Substitutions in a nanobody against a TlpA family reductase

The nanobody covered a patch of loops, strand and helix on a TlpA family protein disulfide reductase from Propionibacteriales, a surface that mixed charged, polar and nonpolar side chains. All structures here were predicted, and every verdict on binding was computed from them rather than measured.

Target sequence: MSPVRRHAFRRRAAAAAVVAALAPTACSTSGASSTGDKGYIAGDGAVTVFAEAERDPAPMISGDAVGEGRVALADFTGQVTVLNVWGSWCAPCRAEADDLAAAAAALPDTAFVGLNTRDVESAALAFERAQQTPYRSLFDPSGESLLRFYGLVNPASLPSTVVIDSEGRVAALISGPTTKITLVELVHDIGGDDVSS

Starting nanobody: QLQLVESGGGLVQAGGSMRLSCAASRNVDTYSVGWHRQAPGKQRELVAKIIRSKTYYADSVKGRFTISRDNTKNTVYLQMNSLKVEDTAVYYCAANDQSRLEAYWGQGTQVTVSS

Modelled complex:
Amino acid sequence: MSPVRRHAFRRRAAAAAVVAALAPTACSTSGASSTGDKGYIAGDGAVTVFAEAERDPAPMISGDAVGEGRVALADFTGQVTVLNVWGSWCAPCRAEADDLAAAAAALPDTAFVGLNTRDVESAALAFERAQQTPYRSLFDPSGESLLRFYGLVNPASLPSTVVIDSEGRVAALISGPTTKITLVELVHDIGGDDVSS
Amino acid sequence: QLQLVESGGGLVQAGGSMRLSCAASRNVDTYSVGWHRQAPGKQRELVAKIIRSKTYYADSVKGRFTISRDNTKNTVYLQMNSLKVEDTAVYYCAANDQSRLEAYWGQGTQVTVSS
């Protein structure tokens, strides 16, 4: 039995099948509107909303906060949670900071949690002070916690905002900077669905 | 440092009622306060949560359990009606200060529902 025959046959077939299956599935999921949510902003590319039946569980990340204390995402089950992925080195993250703070003030029943990724803690603290961030962030200097969102959040495209429903499922993704109005409306829509069920 | 003390657990027959109390060592008006339970061999699950006046209930208890708070006594209650054997668990009170992301847990109280 020659290793050459096994390599040529299995590697070609397996590689082609796996690559093709992954590519169409990924494009299908992200490019197509959810069948449960008519009128999604598919052309914007900034906001993706998942129908309740299509929501996946959010990774329940936990660890040290930027500064003192700890953050556990599972502690916020039972309420809508806004998870904002950011870094002090990210200029668009700085540009949205006032809108995030205003959204947090307008949504007192919503948990706001940051995910500070690939950052130095002293720089993250300086950012929080300068922006007067009204919520705490999980400290993720290695990017390991962000990696738990593989396939949803693109780590090269910050900021990203993940909206998690009261059941702990990913209900929406905002890719790039957001506004107070967009975030408040999105959270109300998701929270209304959770209350009714 | 916030301290939470649960009370009111014990033995009850199926179909019965029981009220749990979570006494906080200080004011928790701005906290989210929740009841969790852990049955033997199972993971801890959220049962009910109250944030100001807004409430949440797990599907398994909706319509049977009611969470409420008395801010004058720094106490959160879980009224449990139409109890089932499946409600048997250790019940924990948890409070989270959303502005500071601090989670505080009580020591738990046993609820046993006999058939």
């Amino acid at each position: 039995m020659s290793p050459v025959r096994r390599h040529a046959f299995r590697r070609r077939a397996a590689a082609a099948a796996v690559v093709a299956a992954l590519a169409p599935t990924a494009c299908s999921t992200s490019g197509a509107s959810s069948t449960g949510d008519k009128g999604y902003i598919a052309g914007d590319g900034a906001v993706t909303v998942f129908a309740e039946a299509e929501r996946d569980p959010a990774p329940m990340i936990s660890g040290d906060a930027v500064g003192e204390g700890r953050v556990a995402l599972a502690d916020f089950t039972g309420q809508v949670t806004v998870l904002n992925v950011w870094g002090s080195w990210c200029a668009p993250c700085r540009a949205e900071a006032d809108d995030l703070a205003a959204a947090a003030a307008a949504l007192p029943d919503t948990a706001f949690v940051g995910l500070n990724t690939r950052d130095v803690e002293s720089a993250a603290l300086a950012f929080e002070r300068a922006q007067q961030t009204p919520y705490r962030s999980l400290f993720d200097p290695s990017g390991e916690s962000l990696l738990r969102f593989y396939g949803l959040v693109n780590p090269a495209s910050l900021p990203s905002t993940v909206v998690i429903d009261s059941e702990g499922r990913v209900a929406a993704l905002i890719s790039g900077p957001t506004t107070k109005i967009t975030l408040v409306e999105l959270v109300h829509d998701i929270g209304g669905d959770d209350v009714s069920s | 440092q916030l301290q939470l003390v649960e009370s009111g657990g014990g033995l009850v027959q199926a179909g019965g009622s029981m009220r749990l109390s979570c006494a906080a060592s200080r004011n928790v008006d701005t906290y989210s306060v929740g009841w969790h339970r852990q049955a033997p061999g199972k993971q801890r699950e959220l049962v009910a949560k109250i944030i100001r006046s807004k409430t949440y209930y797990a599907d398994s208890v909706k319509g049977r359990f009611t969470i409420s708070r008395d801010n004058t006594k720094n106490t959160v209650y879980l009224q449990m009606n139409s109890l089932k054997v499946e409600d048997t668990a250790v019940y924990y009170c948890a409070a989270n200060d959303q502005s500071r992301l601090e989670a505080y847990w009580g020591q738990g109280t046993q609820v046993t529902v006999s058939s």

Numbering runs sequentially along each chain, not by an antibody scheme. Each mutant of the nanobody was made from and compared with the working design, the best sequence up to that point.

The first mutant, R52I+Y56L, changed CDR2. R52 had rested on target P108 and formed a salt bridge with D109, while Y56 had lain against target G78, S166 and E167, hydrogen bonding to the last. This variant was thought to be far less able to bind. It could not be placed reliably, perhaps because aliphatic side chains cannot supply either polar bond.

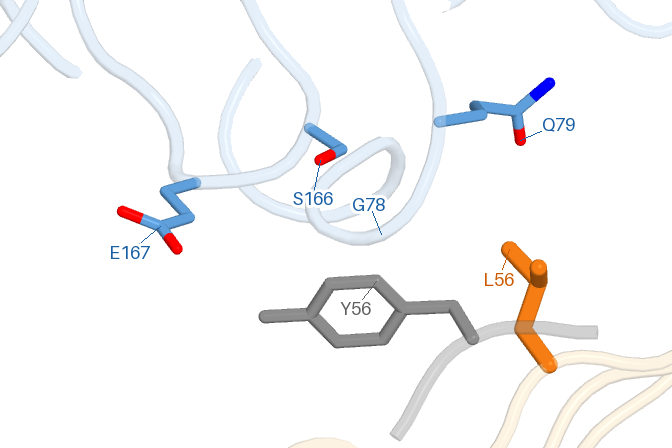
Y56L is shown with the old side chain in gray, the new one in orange, and target G78, Q79, S166 and E167 in blue. Only one of the repeated predictions is pictured each time, with dashes for its possible hydrogen bonds; the discussion ignores those that don't recur across predictions.

R52L+Q98A replaced the same arginine along with Q98 in CDR3, which had hydrogen bonded to target Q79. The predicted interface was much less stable. No trustworthy arrangement emerged, and losing a polar link from each loop was a likely cause.

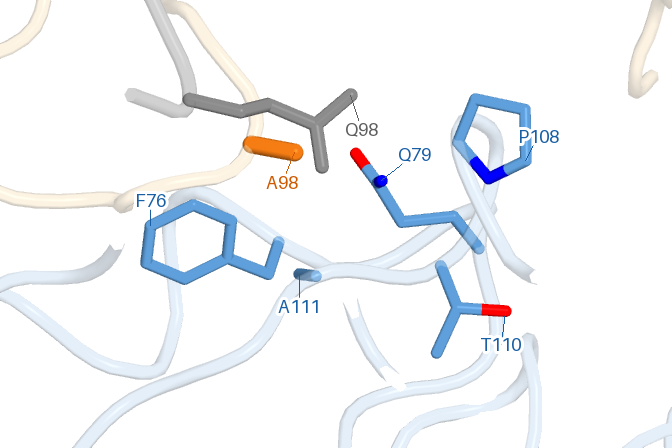
Q98A is overlaid on the earlier design's pose near target F76, Q79 and T110.

K49S+Q98N shortened both that glutamine and K49 in CDR2, which had touched target G78 and hydrogen bonded to the backbone of D75 and T77. My guess from the prediction was that binding weakened greatly. The new contacts were uncertain, but serine and asparagine, though polar, may have fallen short of the old partners.

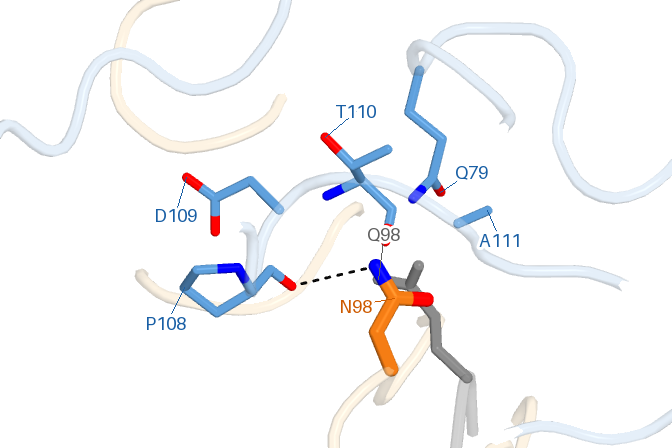
Q98N is shown near target Q79, D109 and T110.

In S32T+I51N, the CDR1 serine had only grazed target Q79, and the CDR2 isoleucine had leaned on target D109. The variant was expected to bind far less well, and its position was unresolved. Asparagine may have packed poorly, or threonine's extra methyl may have crowded its neighbors.

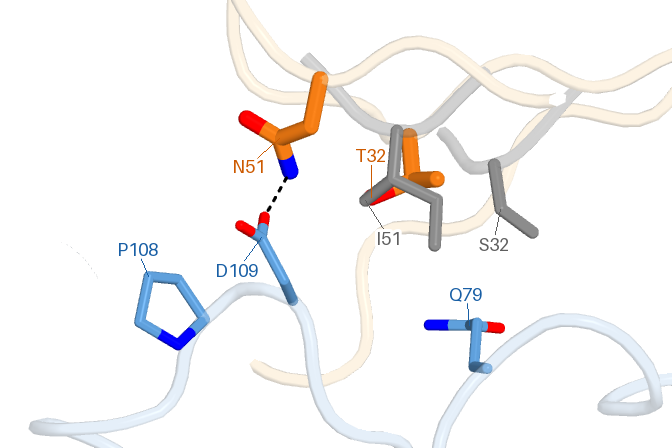
S32T+I51N is shown with target Q79, P108 and D109.

R52W+L101W put tryptophans in place of the arginine paired with target D109 and the CDR3 leucine lying against target V71 and R136. The modelled interface was far less stable. With no dependable structure, I could only suspect the lost charge and the bulk of the rings.

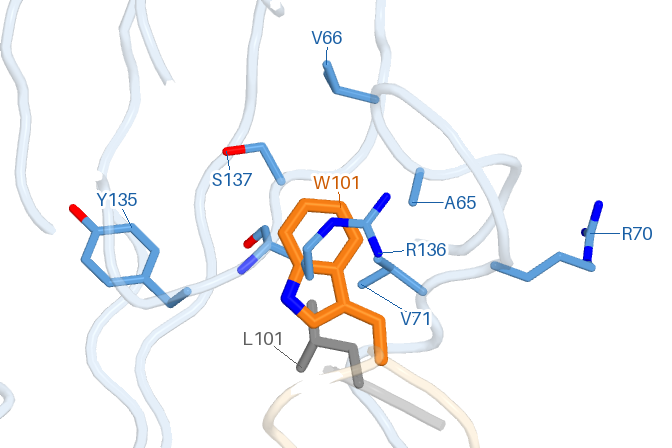
L101W is overlaid on the earlier design's pose near target V71, Y135 and R136.

Q98H+L101Q altered the CDR3 contacts with target Q79 and with V71 and R136, respectively. My reading was that predicted binding weakened sharply. The complex was poorly defined. Glutamine may have been too polar for the leucine's site, and histidine may not have reproduced the geometry of Q98.

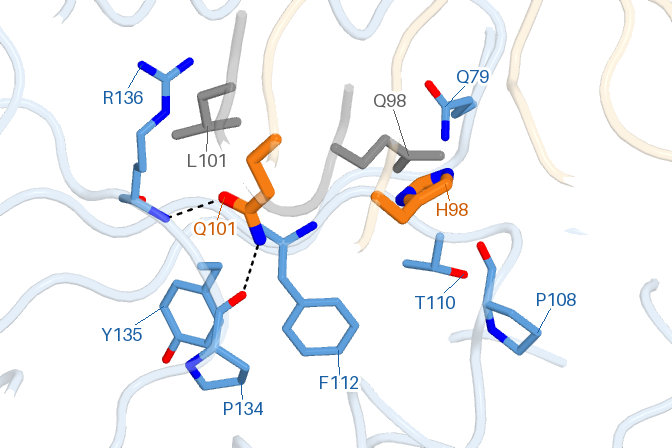
Q98H+L101Q is shown near target Q79, T110 and R136.

I51N+L101F changed the isoleucine beside target D109 and the leucine beside target V71 and R136. This mutant was predicted to be much less able to bind, with no convincing placement. Phenylalanine kept position 101 nonpolar, so its shape, or the polar asparagine at 51, could have been responsible.

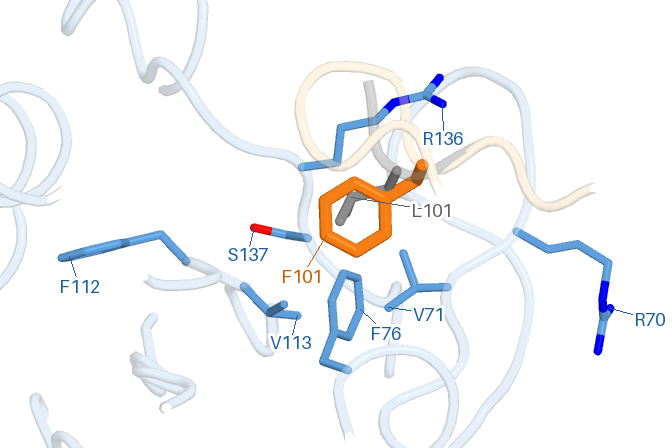
L101F is shown among target V71, F76, F112 and R136.

S32K+Y56G replaced the serine near target Q79 and the tyrosine over target G78, S166 and E167. The computed interface was far less stable and its geometry unclear. Glycine removed the ring and may have loosened CDR2, while lysine may not have fitted at 32.

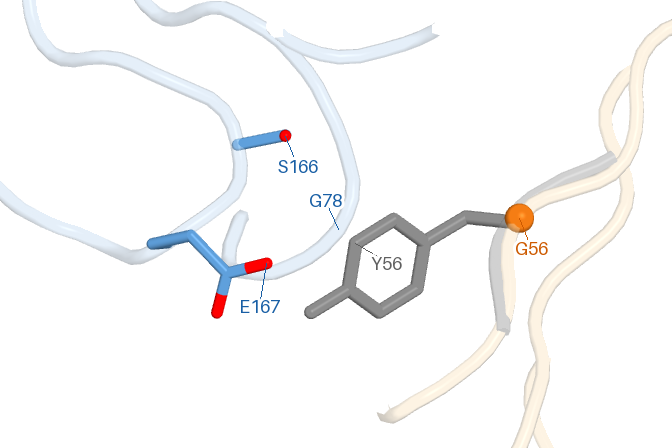
Y56G is overlaid on the earlier design's pose beside target G78, S166 and E167.

Y56W+N96L, still made from the starting sequence, changed that tyrosine and a CDR3 asparagine that had brushed target F76. My guess from the model was that binding strengthened, and this became the working design. W56 lay against target T77 and G78 and kept the hydrogen bond to E167, while L96 settled against target F76. Tryptophan offers a broad ring with a hydrogen bond donor, and leucine suits an aromatic neighbor, so either or both could have helped.

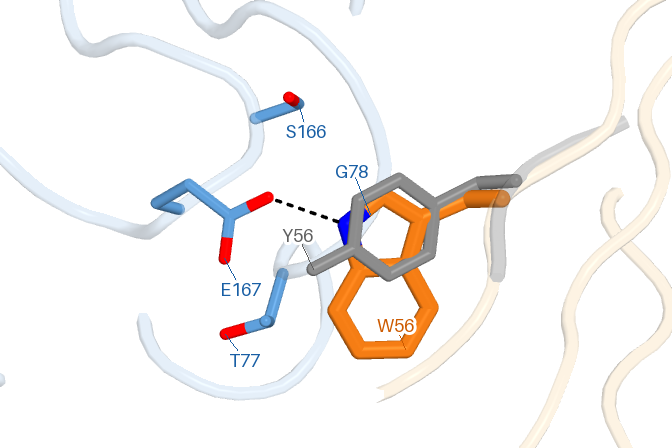
Y56W is shown with target T77, G78, S166 and E167.

R52S alone replaced the arginine that formed the salt bridge with target D109. The variant was thought to be less able to bind and was set aside. Serine scarcely reached D109, and a new hydrogen bond from the backbone of nanobody R100 to target R136 apparently did not compensate. This suggested that arginine's charge and reach mattered.

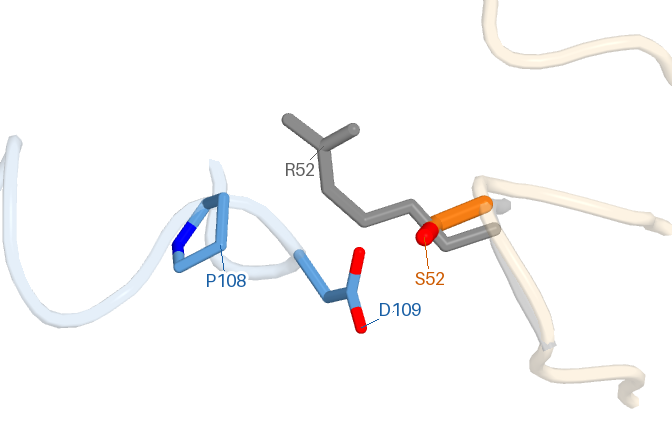
R52S is shown beside target P108 and D109.

S99W enlarged a CDR3 serine that had only skimmed target P134, Y135 and R136. The predicted interface was much more stable, and the substitution was kept. W99 rested on P134 and Y135, probably covering surface that serine could not, since proline and tyrosine both make good partners for an aromatic ring. Nanobody Q98 also traded its hydrogen bond with target Q79 for one to the T110 backbone and met F76 and A111, while nanobody L101 lost touch with F76. Some of the gain may have come from that rearrangement.

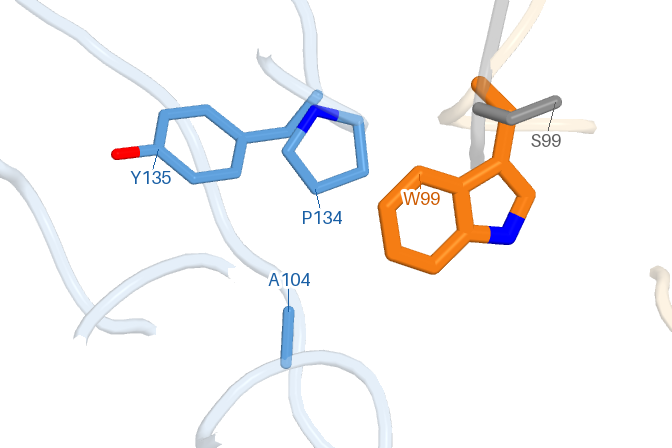
S99W is shown with target A104, P134 and Y135.

R52L+L101N replaced the arginine at target P108 and D109 and the leucine now touching target G69, V71 and R136. My reading of the prediction was a severe weakening of binding. No reliable complex was found, plausibly because a salt bridge and nonpolar packing were removed together.

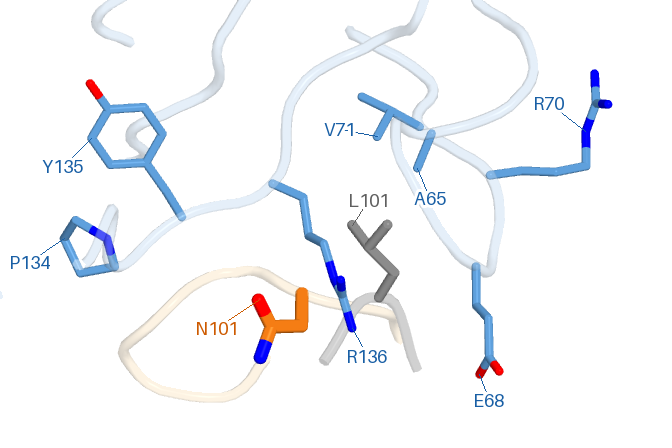
L101N is shown near target R70, V71 and R136.

I51F+W56Y enlarged the isoleucine on target D109 and restored tyrosine where tryptophan had met target T77, G78 and E167. The variant was expected to bind far less well. F51 still touched D109, and Y56 recovered its original contacts. In CDR3, Q98 lost hydrogen bonds to the backbone of target T110 and F112 and returned to Q79, while the W99 backbone gained one to target R136. The contacts at the substituted positions did not explain so large a drop.

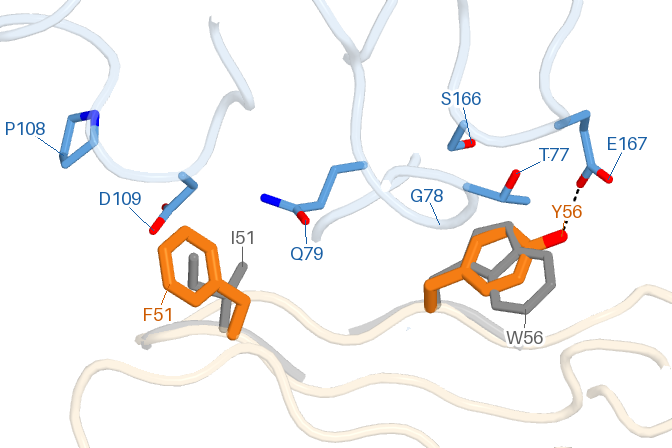
I51F+W56Y is shown with target G78, D109, S166 and E167.

K49V+W56H changed the lysine bonded to target Q79 and the backbone of D75 and T77, together with the tryptophan bonded to target E167. The modelled interface was much less stable and could not be defined with confidence. Valine's side chain cannot hydrogen bond, and histidine probably covered less surface.

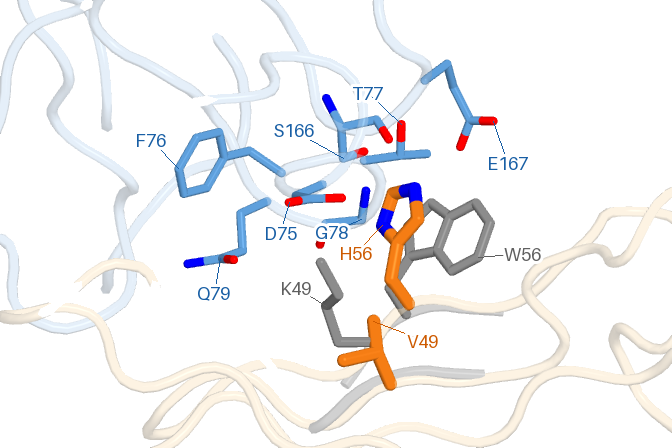
K49V+W56H is overlaid on the earlier design's pose near target D75, T77, Q79 and E167.

W56L+L96H replaced the tryptophan over target T77, G78 and E167 and the leucine against target D75 and F76. My guess, following the computation, was that binding weakened greatly. Placement was again doubtful, perhaps because position 56 lost its ring and donor while 96 became more polar.

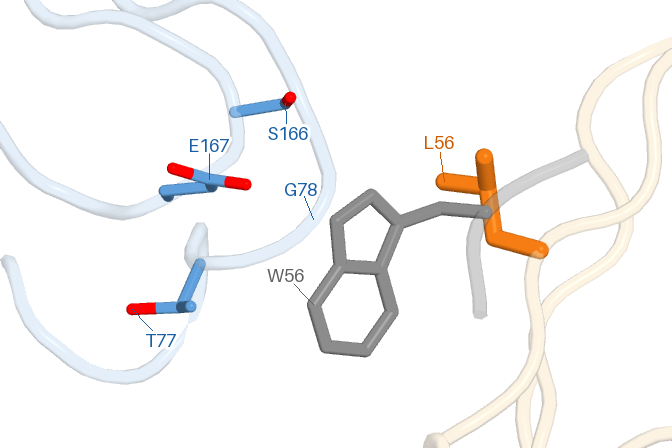
W56L is shown with target T77, G78, S166 and E167.

T30D+A103K put charges in CDR1 and CDR3, where neither old residue had kept steady contact with the target. The variant was thought to be better able to bind, and both substitutions were kept. K103 lay against target D75 and formed a salt bridge with it, whereas D30 still had no regular partner. The new charge pair was the likelier explanation, although neither substitution was tried alone.

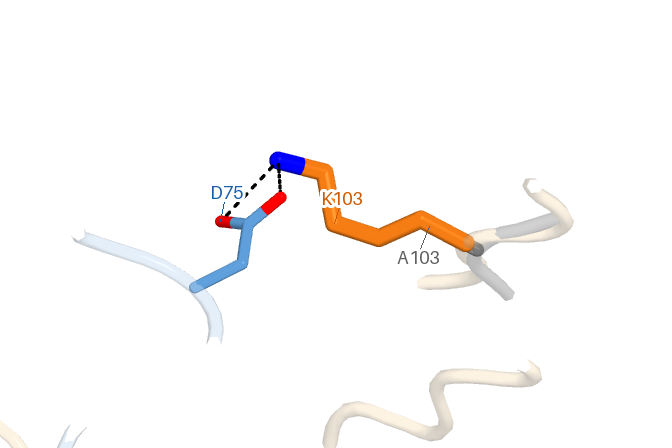
A103K is shown beside target D75.

The best design overall carried T30D+Y56W+N96L+S99W+A103K. It was predicted to bind far better than the starting nanobody, through a confidently modelled interface.

Final nanobody: QLQLVESGGGLVQAGGSMRLSCAASRNVDDYSVGWHRQAPGKQRELVAKIIRSKTWYADSVKGRFTISRDNTKNTVYLQMNSLKVEDTAVYYCAALDQWRLEKYWGQGTQVTVSS

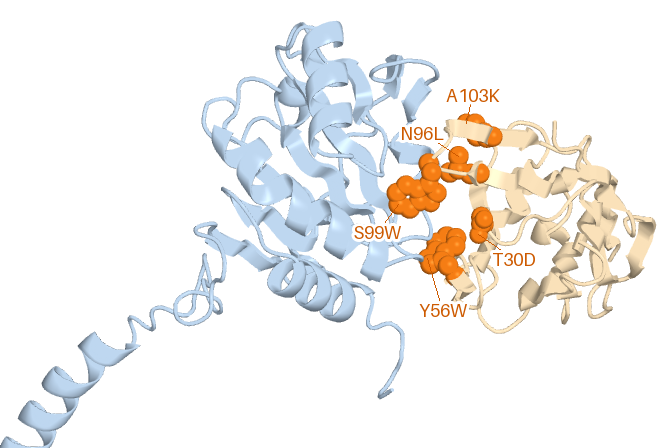
The whole final complex shows the target in pale blue and the nanobody in pale orange, with side chains that differ from the start as orange spheres.

For this target, the predictions favored long, positive side chains at nanobody positions 49, 52 and 103, facing the target's D75 and T77 backbone, D109 and D75, respectively. They favored tryptophan at 56, against target G78 and E167, and at 99, against target P134 and Y135, the clearest gain from a single substitution. The preferred interface also had leucine at 96 on target F76, leucine at 101 on target V71 and R136, isoleucine at 51 by target D109, and glutamine at 98 bonding to the target backbone.

The predictions argued most directly against giving up R52. They also disfavored mutants that shortened K49, put smaller residues at 56, replaced Q98, made 96 polar, or made 51 or 101 polar or aromatic, though those substitutions came in pairs and their separate costs remained unknown.